How do you grip a protein surface whose charge changes sign from one patch to the next? That is the problem posed by our target, a bacterial cupin type-2 domain-containing protein. The site spreads over strands and loops, mixing lysines and acidic side chains with a phenylalanine and prolines. A binder has to strip water from these groups and offer something in return.

Here is the target: MKIISLSEYQQFSSEKMKKNNIFQTERFFCDVYCFEPGQEQKGHIHGEQDKVYLVLEGQGTFQVGAEKQVLGPGQGTMAPAGEEHGVKNHTNQRLKVLVFVAPNP

And here is our starting antibody Fv: VH: QVQLEQSGAEVKKPGSSVKVSCKASGPNPVIGEISWVRQAPGQGLEWMGRILAVIGKENYAQKFQGRVTFTADKSTATSYMELRSLKSEDTAVYYCARLTRLSEGWAFLVWGLGTTVTVSS VL: DIVMTQSPLSLPVIPGEPASISCRSSQSLVDGDGDNLLDWYLQKPGQSPQLLIYLASNRASGVPDRFSGSGSGTDFTLTISRVEAEDVGVYYCLQLLQYDHLTFGGGTKLEIK

A model of the two together, with the target as the first chain:
């Protein structure tokens, strides 16, 4: 049984948002995305993946398709495969987002 | 770590087909996303296409569209590349490579040893 | 298609000296995360390709630290700070921005003088 502590997976970078991998199998991966103020993440590494976002701390602007919404702690959304999606930390506070992606390539 | 075991060398006549296998081995083997890459004698690497067996998705480079088919058998953790209507220009070493998630991104960490296909004429 | 152009085609080097290999793409390789989706591979004589660098600058596990990658957008460089005899082979860059149509550079053959 692999047990993790989220505090070990919350690194930030001043250059761009940081992806901290927690778990990975052939079927999925699970990361914490960490955003300094103003950082963002957009796009598809693979257009066949579903991506789930769950906000752990802070607030950010989330896009799925043509829709944009501000989400905070305890809120989440899902970007189905093929949908344009992104996250922007529009605030002056740090943003931490738990992310699940399936399938893993 | 996972290894990719490819089938042995093949000698074929023009107009025939070849089917190369790529078996994932090791503890708990799974197919993953497999790309097929070929290399003609003295030439560079050429991407042929990929298969993501988990969702049944394939993409082929335009040059091979209509002549190549990728399949997979999940029960044996084996991917297959079939190239039809062989020509002498198809003489090459054929590699399978697995796209692997690394700490920061994806890359082809694991490669098969290659399968030599010779098309005489 | 994204065209990948490597230079030089052949690179003779004296052991112990540095080497530099260029890779240029016909369009930016920056994805939506700000990552440069470019890999470097080495194919030693008689072997399969092996990963050296991913995301333009990240060294794969077990790759000696004399190898480094740099660049962004359309211009990328692989640098070997001190070439050793074991570094002989053909170096390829690969773009992964188009996940459904990957393209390799033409290759750079590194040789010992």
């Amino acid at each position: 049984m692999k047990i993790i502590s989220l505090s070990e997976y919350q690194q930030f970078s001043s250059e761009k948002m940081k992806k901290n991998n927690i778990f990975q199998t052939e079927r999925f991966f699970c990361d914490v995305y960490c955003f300094e103020p103003g950082q963002e993440q957009k796009g598809h590494i693979h257009g066949e993946q579903d991506k789930v976002y769950l906000v752990l701390e802070g607030q950010g602007t989330f896009q799925v398709g043509a829709e944009k919404q501000v989400l905070g702690p305890g809120q989440g959304t899902m970007a189905p495969a093929g949908e344009e999606h992104g996250v922007k930390n529009h605030t002056n506070q740090r943003l931490k987002v738990l992310v699940f992606v399936a399938p893993n390539p | 770590q996972v290894q990719l075991e490819q089938s042995g060398a093949e000698v074929k006549k023009p107009g025939s087909s070849v089917k190369v296998s790529c078996k994932a081995s090791g503890p708990n083997p799974v197919i993953g996303e497999i790309s097929w890459v070929r290399q003609a004698p003295g030439q560079g690497l050429e991407w042929m296409g990929r298969i993501l067996a988990v969702i049944g998705k394939e993409n082929y480079a335009q040059k091979f569209q209509g002549r190549v088919t990728f399949t997979a058998d999940k029960s044996t953790a084996t991917s297959y590349m079939e190239l039809r209507s062989l020509k002498s220009e198809d003489t090459a070493v054929y590699y399978c490579a697995r796209l692997t998630r690394l700490s920061e991104g994806w890359a082809f960490l694991v490669w098969g040893l290659g399968t030599t296909v010779t098309v005489s004429s | 298609d994204i065209v990948m152009t490597q230079s030089p085609l052949s690179l003779p080097v004296i052991p112990g000296e540095p080497a530099s290999i260029s890779c240029r793409s016909s369009q930016s390789l920056v994805d939506g995360d700000g990552d440069n989706l470019l890999d470097w591979y080495l194919q030693k004589p008689g072997q399969s390709p092996q990963l050296l660098i991913y995301l333009a600058s990240n060294r794969a596990s077990g790759v000696p630290d004399r190898f480094s990658g740099s660049g962004s957008g359309t211009d990328f460089t692989l640098t070997i700070s001190r070439v050793e005899a074991e570094d002989v082979g053909v170096y390829y860059c690969l773009q992964l921005l188009q996940y459904d149509h990957l393209t390799f550079g033409g290759g750079t053959k590194l040789e010992i003088k």

Binder residues carry H: for the heavy chain or L: for the light chain, and target residues have no prefix. Numbering is sequential along each chain. Every structure and every change in binding is a computational prediction, not an experimental observation. In each round, a script makes one or two swaps in the best design so far, which we call the working design.

## Round 1: L:D33

We begin in CDR-L1 with L:D33->K. The aspartate forms a salt bridge with K19 and hydrogen bonds with Q41 and the backbone of K42. The swap is predicted to destabilize the complex, so we keep the starting design. The variant has no reliable pose, but putting a positive charge beside K19 plausibly turns attraction into repulsion.

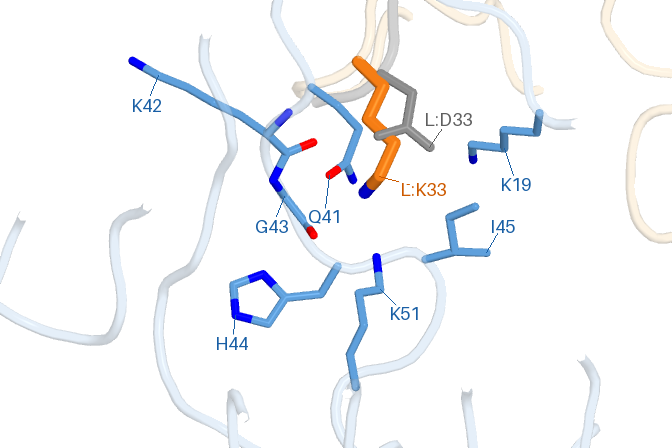
L:D33->K is overlaid on the earlier pose near K19, Q41 and K42, with the old side chain gray, the new one orange and target residues blue. The close-ups each come from a single predicted structure, whose polar contacts are dashed; only those that persist from model to model count as bonds in the text.

## Round 2: H:R50 and L:G32

H:R50->P replaces a CDR-H2 arginine that pairs with E48, and L:G32->D replaces a CDR-L1 glycine that makes a backbone-to-backbone hydrogen bond with K42. The pair probably scores below the working design and is set aside. Its placement is uncertain. Proline could distort the backbone, though we cannot separate the two effects.

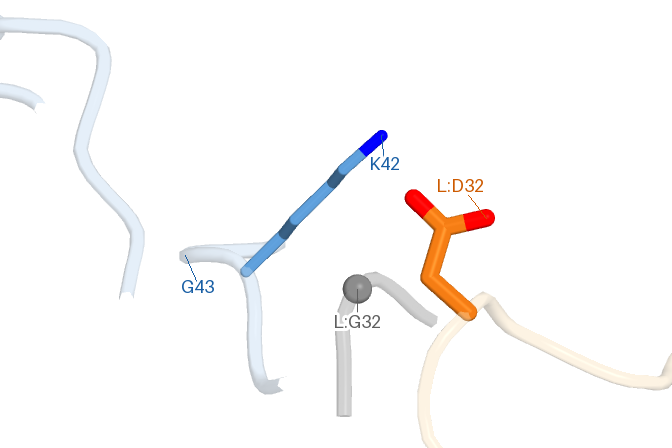
L:G32->D is shown with K42 and G43.

## Round 3: H:R50 and L:G32 again

Now H:R50->K and L:G32->V alter the same partners of E48 and K42. These swaps are predicted to be tolerated, without a gain, so the working design stays. The pose shifts, and the lysine finds no steady partner. The valine keeps the backbone bond and adds packing against Q41, K42 and H44, so glycine does not appear essential here.

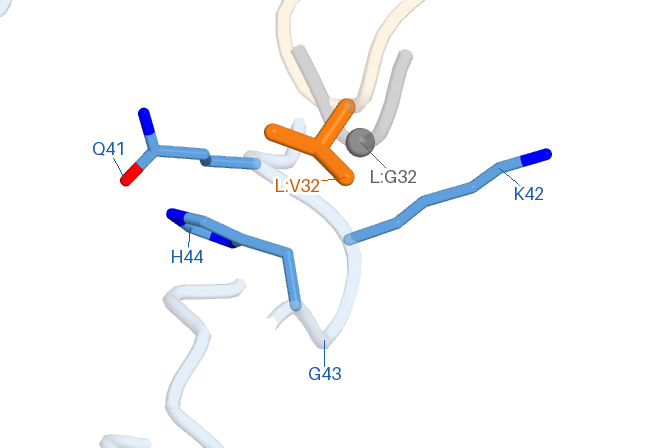
L:G32->V is shown with Q41, K42, G43 and H44.

## Round 4: H:N28 and H:V30

In CDR-H1 we have H:N28->T and H:V30->T. The asparagine has no steady target contact, while the valine rests against E26. This variant is predicted to bind better and becomes the working design. H:T28 only grazes E26, but H:T30 hydrogen bonds to it. A hydroxyl may suit that acidic neighbor better than a methyl group, although the swaps share the credit.

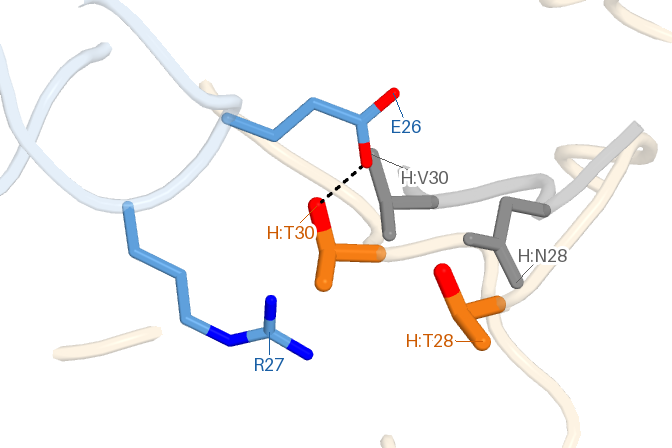
H:V30->T and H:N28->T are shown with E26 and R27.

## Round 5: H:K57

H:K57->G removes a CDR-H2 side chain that just brushes E48. The result is inferior by the score, and the lysine stays. With no dependable pose, we can only suggest that its charge helps near E48, or that glycine loosens the loop.

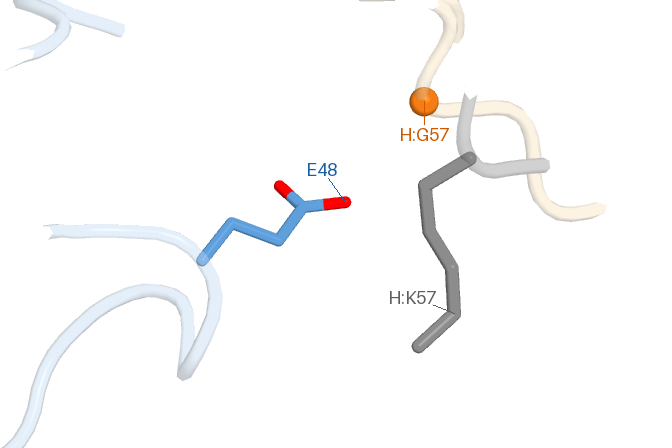
H:K57->G is shown with E48.

## Round 6: H:L52 and L:G32

H:L52->I changes a CDR-H2 leucine lying against E48, and L:G32->I changes the glycine bonded to K42. Together they are predicted to be highly damaging, and neither is kept. No trustworthy pose emerges. Both new residues branch close to the backbone, but valine was accepted at L:32, so branching alone is a poor explanation.

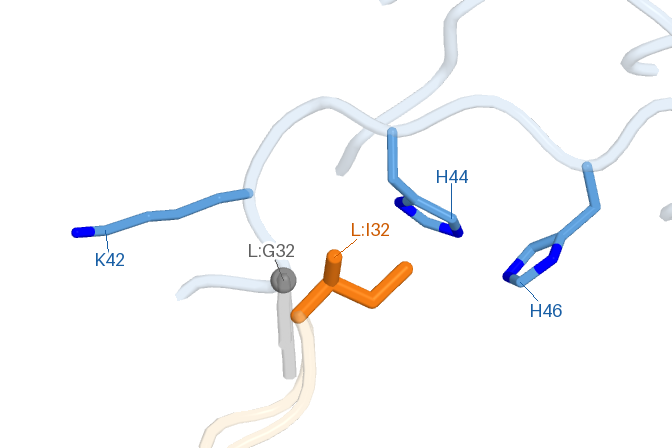
L:G32->I is shown with K42, H44 and H46.

## Round 7: H:I55 and L:D35

Next come H:I55->N, where CDR-H2 packs against E48, and L:D35->E, where CDR-L1 forms a salt bridge with K16. The variant scores far below the working design and is dropped. Again the pose is unresolved. Lost nonpolar packing or a carboxylate pushed out of position could each contribute.

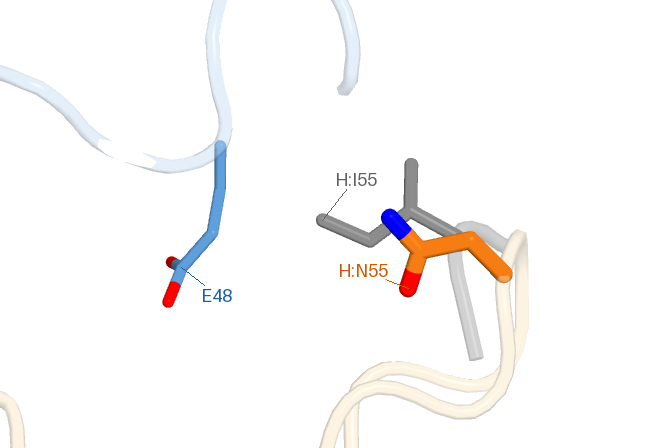
H:I55->N is overlaid on the earlier pose beside E48.

## Round 8: H:I31 and H:A107

H:I31->L lies in CDR-H1 and H:A107->S in CDR-H3. Neither original residue touches the target steadily. The pair is predicted to stabilize the complex greatly, and we carry both forward.

The new residues make no steady contact either. Elsewhere, H:E104 gains packing against K18 and hydrogen bonds with K19, including its backbone, while H:R101 leaves F29. The swaps may help position CDR-H3, but that is an inference, and we cannot say which matters more.

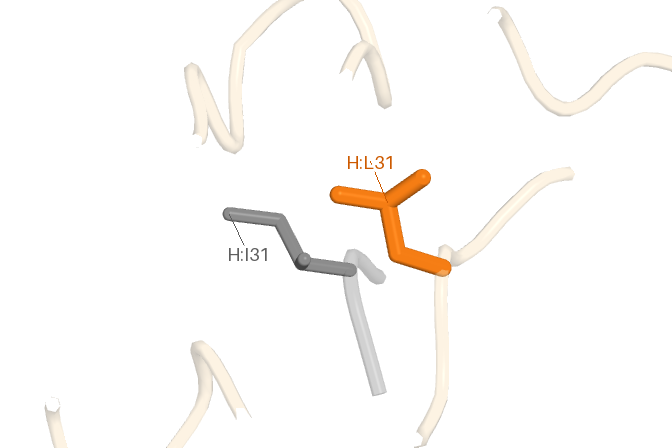
H:I31->L is shown, with no target residue close enough to draw.

## Round 9: H:E33

H:E33->T changes a CDR-H1 glutamate that lies against P105 and close to the negative charge of E48. The variant is superior by the score and becomes our working design.

Threonine keeps the P105 packing and adds a hydrogen bond to its backbone. H:V54 gains contact with R27, and H:E104 pairs with K16. Some contacts go, including the salt bridge from H:R50 to E48. Relieving repulsion while adding a hydrogen bond likely outweighs those losses.

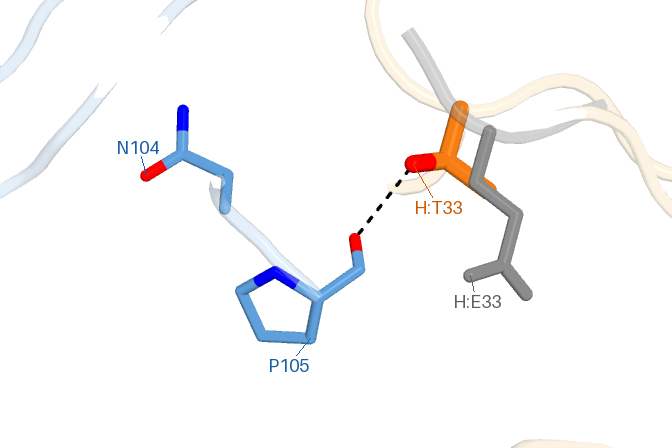
H:E33->T is shown with N104 and P105.

## Round 10: H:V54 and H:L99

H:V54->G removes a CDR-H2 side chain that meets E26 and R27, while H:L99->R replaces a CDR-H3 leucine resting on P105. The design is predicted to bind worse, so both are discarded. Glycine makes no steady contact, and arginine scarcely reaches P105. H:K57 gains a salt bridge with E48, but H:E104 loses its bridge to K16. Thinner nonpolar packing is a plausible cost.

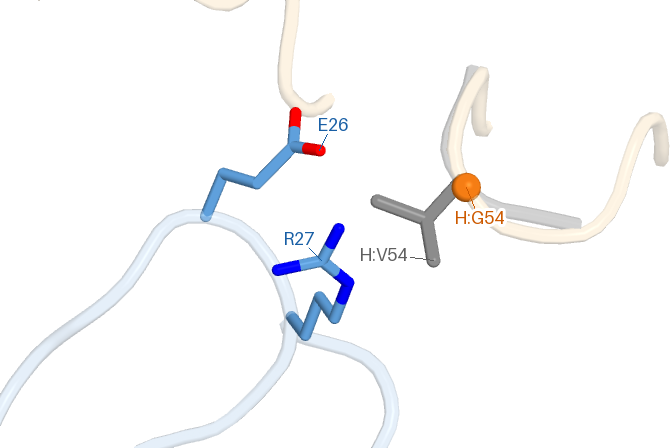
H:V54->G is shown with E26 and R27.

## Round 11: H:F108 and L:G34

Consider H:F108->Y, at a CDR-H3 position without steady target contact, and L:G34->D, at a CDR-L1 position skimming K16. This pair scores below the working design and is not kept. The tyrosine stays off the target, and the aspartate forms a salt bridge with K42. However, H:T33 loses its P105 packing and H:E104 its bridge to K16. An added ion pair may not repay disruption elsewhere.

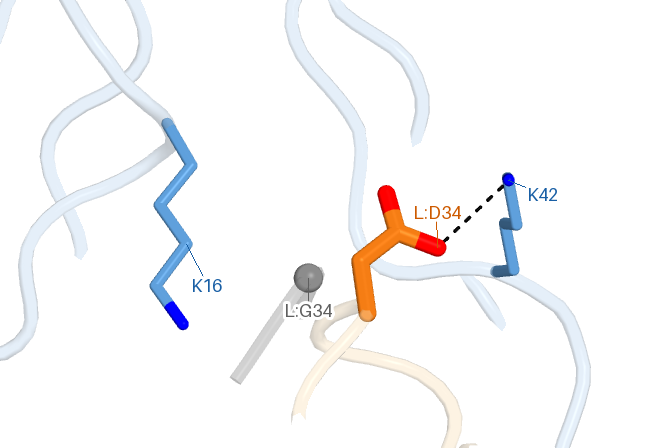
L:G34->D is shown with K16 and K42.

## Round 12: H:W106 and L:D33

H:W106->L replaces the CDR-H3 tryptophan spanning F29, N104 and P105. L:D33->N neutralizes the aspartate that pairs with K19 and contacts M17 and Q41. The swaps are predicted to destabilize the complex severely, and we reject them.

Leucine reaches only P105. Asparagine keeps M17 and Q41 but loses K19, and H:T33 also lets go of P105. Both the broad ring and the negative charge look valuable, though their contributions are not separated.

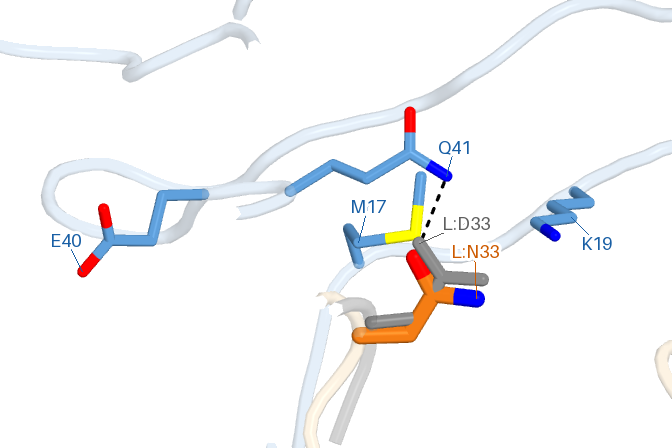
L:D33->N is shown with M17, K19, E40 and Q41.

## Round 13: H:T33 and H:L52

H:T33->N alters the threonine that both packs and hydrogen bonds at P105, and H:L52->V shortens the leucine against E48. By the score this is inferior, so the working design stands. Asparagine preserves the hydrogen bond without the packing, while valine leaves E48 and merely grazes N104. The lost packing at either position may explain the decline.

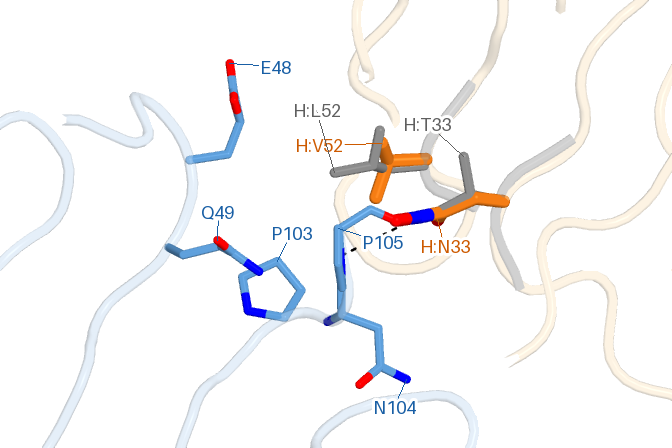
H:T33->N and H:L52->V are shown with E48, Q49, P103, N104 and P105.

## Round 14: H:L52

Here H:L52->I comes alone, again replacing the leucine against E48. It scores level with the working design, and we retain leucine. Isoleucine holds E48 and adds P103, apparently an equivalent fit. That casts suspicion on L:G32->I, or the combination, in round 6, although the surrounding design has since changed.

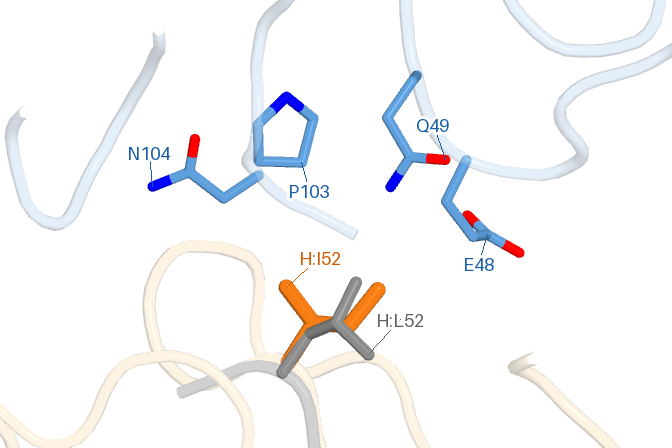
H:L52->I is shown with E48, Q49, P103 and N104.

## Round 15: H:L52 and L:G32

H:L52->F and L:G32->Y put aromatic rings in place of the leucine at E48 and the glycine bonded to K42. Predicted binding is about the same, and neither is adopted. Phenylalanine contacts E48 and P105. Tyrosine keeps the backbone bond and lies against Q41, K42 and H44. There seems to be room for these rings, but the extra contact brings no net reward.

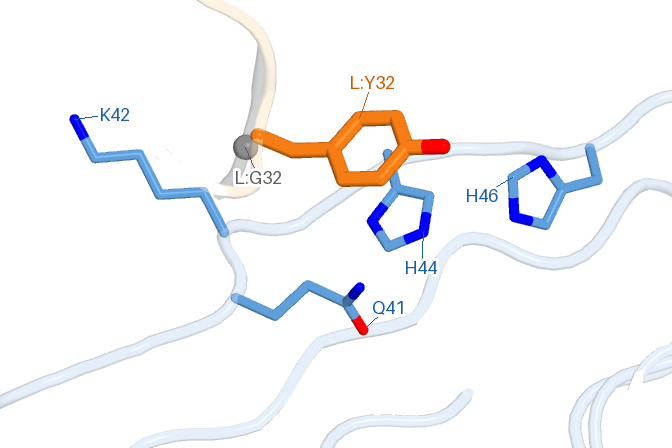
L:G32->Y is shown with Q41, K42, H44 and H46.

## Round 16: H:V54 and H:I55

Within CDR-H2, H:V54->N changes the valine against E26 and R27, and H:I55->L changes the isoleucine now against P103. The pair is predicted to be damaging and is left behind. Asparagine trades its packing for a hydrogen bond to the E26 backbone. Leucine keeps P103 and adds E48, while H:T33 loses its P105 packing. As in round 10, giving up the valine's nonpolar contact may be costly.

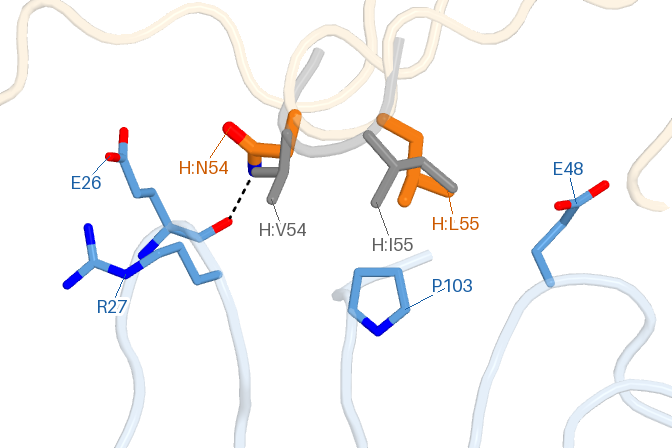
H:I55->L and H:V54->N are shown with E26, R27, E48 and P103.

## Round 17: H:R101 and L:D33

H:R101->Y replaces a CDR-H3 arginine that pairs with D31 and packs against N21 and Q24. L:D33->R reverses the charge facing K19. The variant is predicted to bind much worse, and we keep neither swap.

Tyrosine preserves the packing but loses the salt bridge. The new arginine hydrogen bonds to the M17 backbone, yet sits near the positive charges of K16 and K19. Broken charge pairing is the likely reason, consistent with the other L:D33 variants.

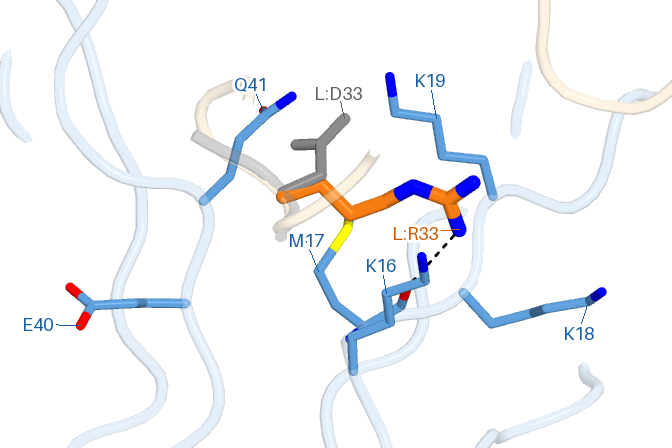
L:D33->R is shown with K16, M17, K18, K19, E40 and Q41.

## Round 18: H:T30 and L:Y99

H:T30->K changes the threonine now packed against E26, and L:Y99->H changes a CDR-L3 tyrosine lightly touching H46. The pair is predicted to be tolerated with no advantage, leaving the working design unchanged. Lysine keeps the E26 contact but approaches R27, so attraction and repulsion may cancel. Histidine makes only glancing contact with P105.

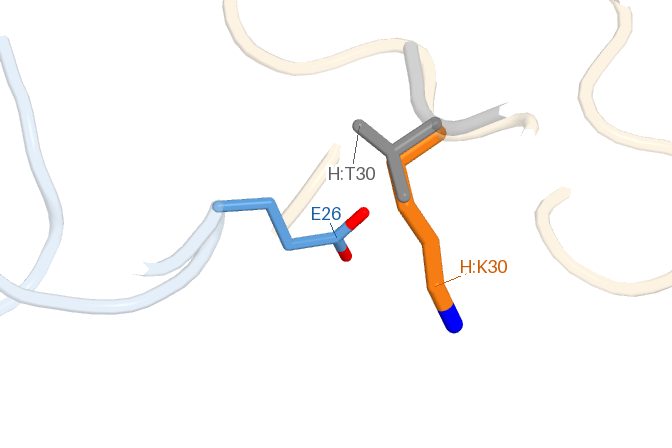
H:T30->K is shown with E26.

## What this target wants

The best design overall comes from round 9 and carries H:N28->T, H:V30->T, H:I31->L, H:E33->T and H:A107->S. It scores far above the start, with a confidently modelled interface.

Its sequence is: VH: QVQLEQSGAEVKKPGSSVKVSCKASGPTPTLGTISWVRQAPGQGLEWMGRILAVIGKENYAQKFQGRVTFTADKSTATSYMELRSLKSEDTAVYYCARLTRLSEGWSFLVWGLGTTVTVSS VL: DIVMTQSPLSLPVIPGEPASISCRSSQSLVDGDGDNLLDWYLQKPGQSPQLLIYLASNRASGVPDRFSGSGSGTDFTLTISRVEAEDVGVYYCLQLLQYDHLTFGGGTKLEIK

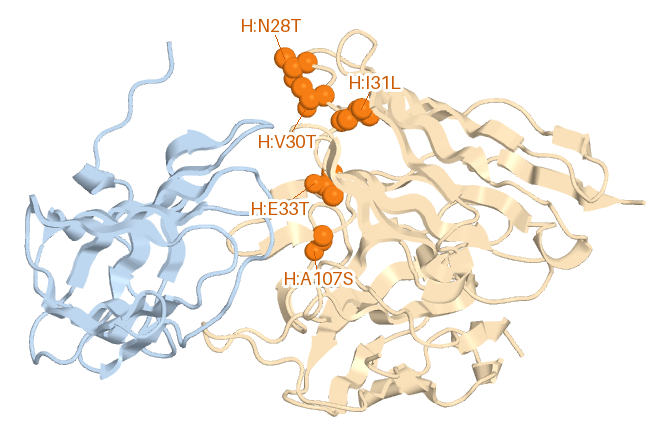
The final complex has the target in pale blue, the binder in pale orange and the side chains changed from the start as orange spheres.

The predictions favor matching charge patch by patch. Acidic L:D33, L:D35 and H:E104 meet K16, K18 and K19, while H:R101 answers D31. Position L:32 supplies a backbone hydrogen bond to K42, which glycine, valine and tyrosine can all make.

Around F29 and P105, they favor a broad aromatic at H:106, leucine at H:99, and a small neutral residue at H:33 that can both pack and hydrogen bond. Threonine at H:30 suits E26. Nonpolar H:L52, H:V54 and H:I55 cover E48, E26, R27 and P103, with H:K57 beside E48. Residues off the interface deserve attention too, since H:L31 and H:S107 together bring a large predicted gain.

The predictions argue against removing or reversing the charge at L:33, placing an acid at H:33, stripping the side chain from H:57, or giving up established packing for a new polar contact. Much of this evidence comes from paired swaps, so it speaks more firmly about the overall pattern than about any single residue.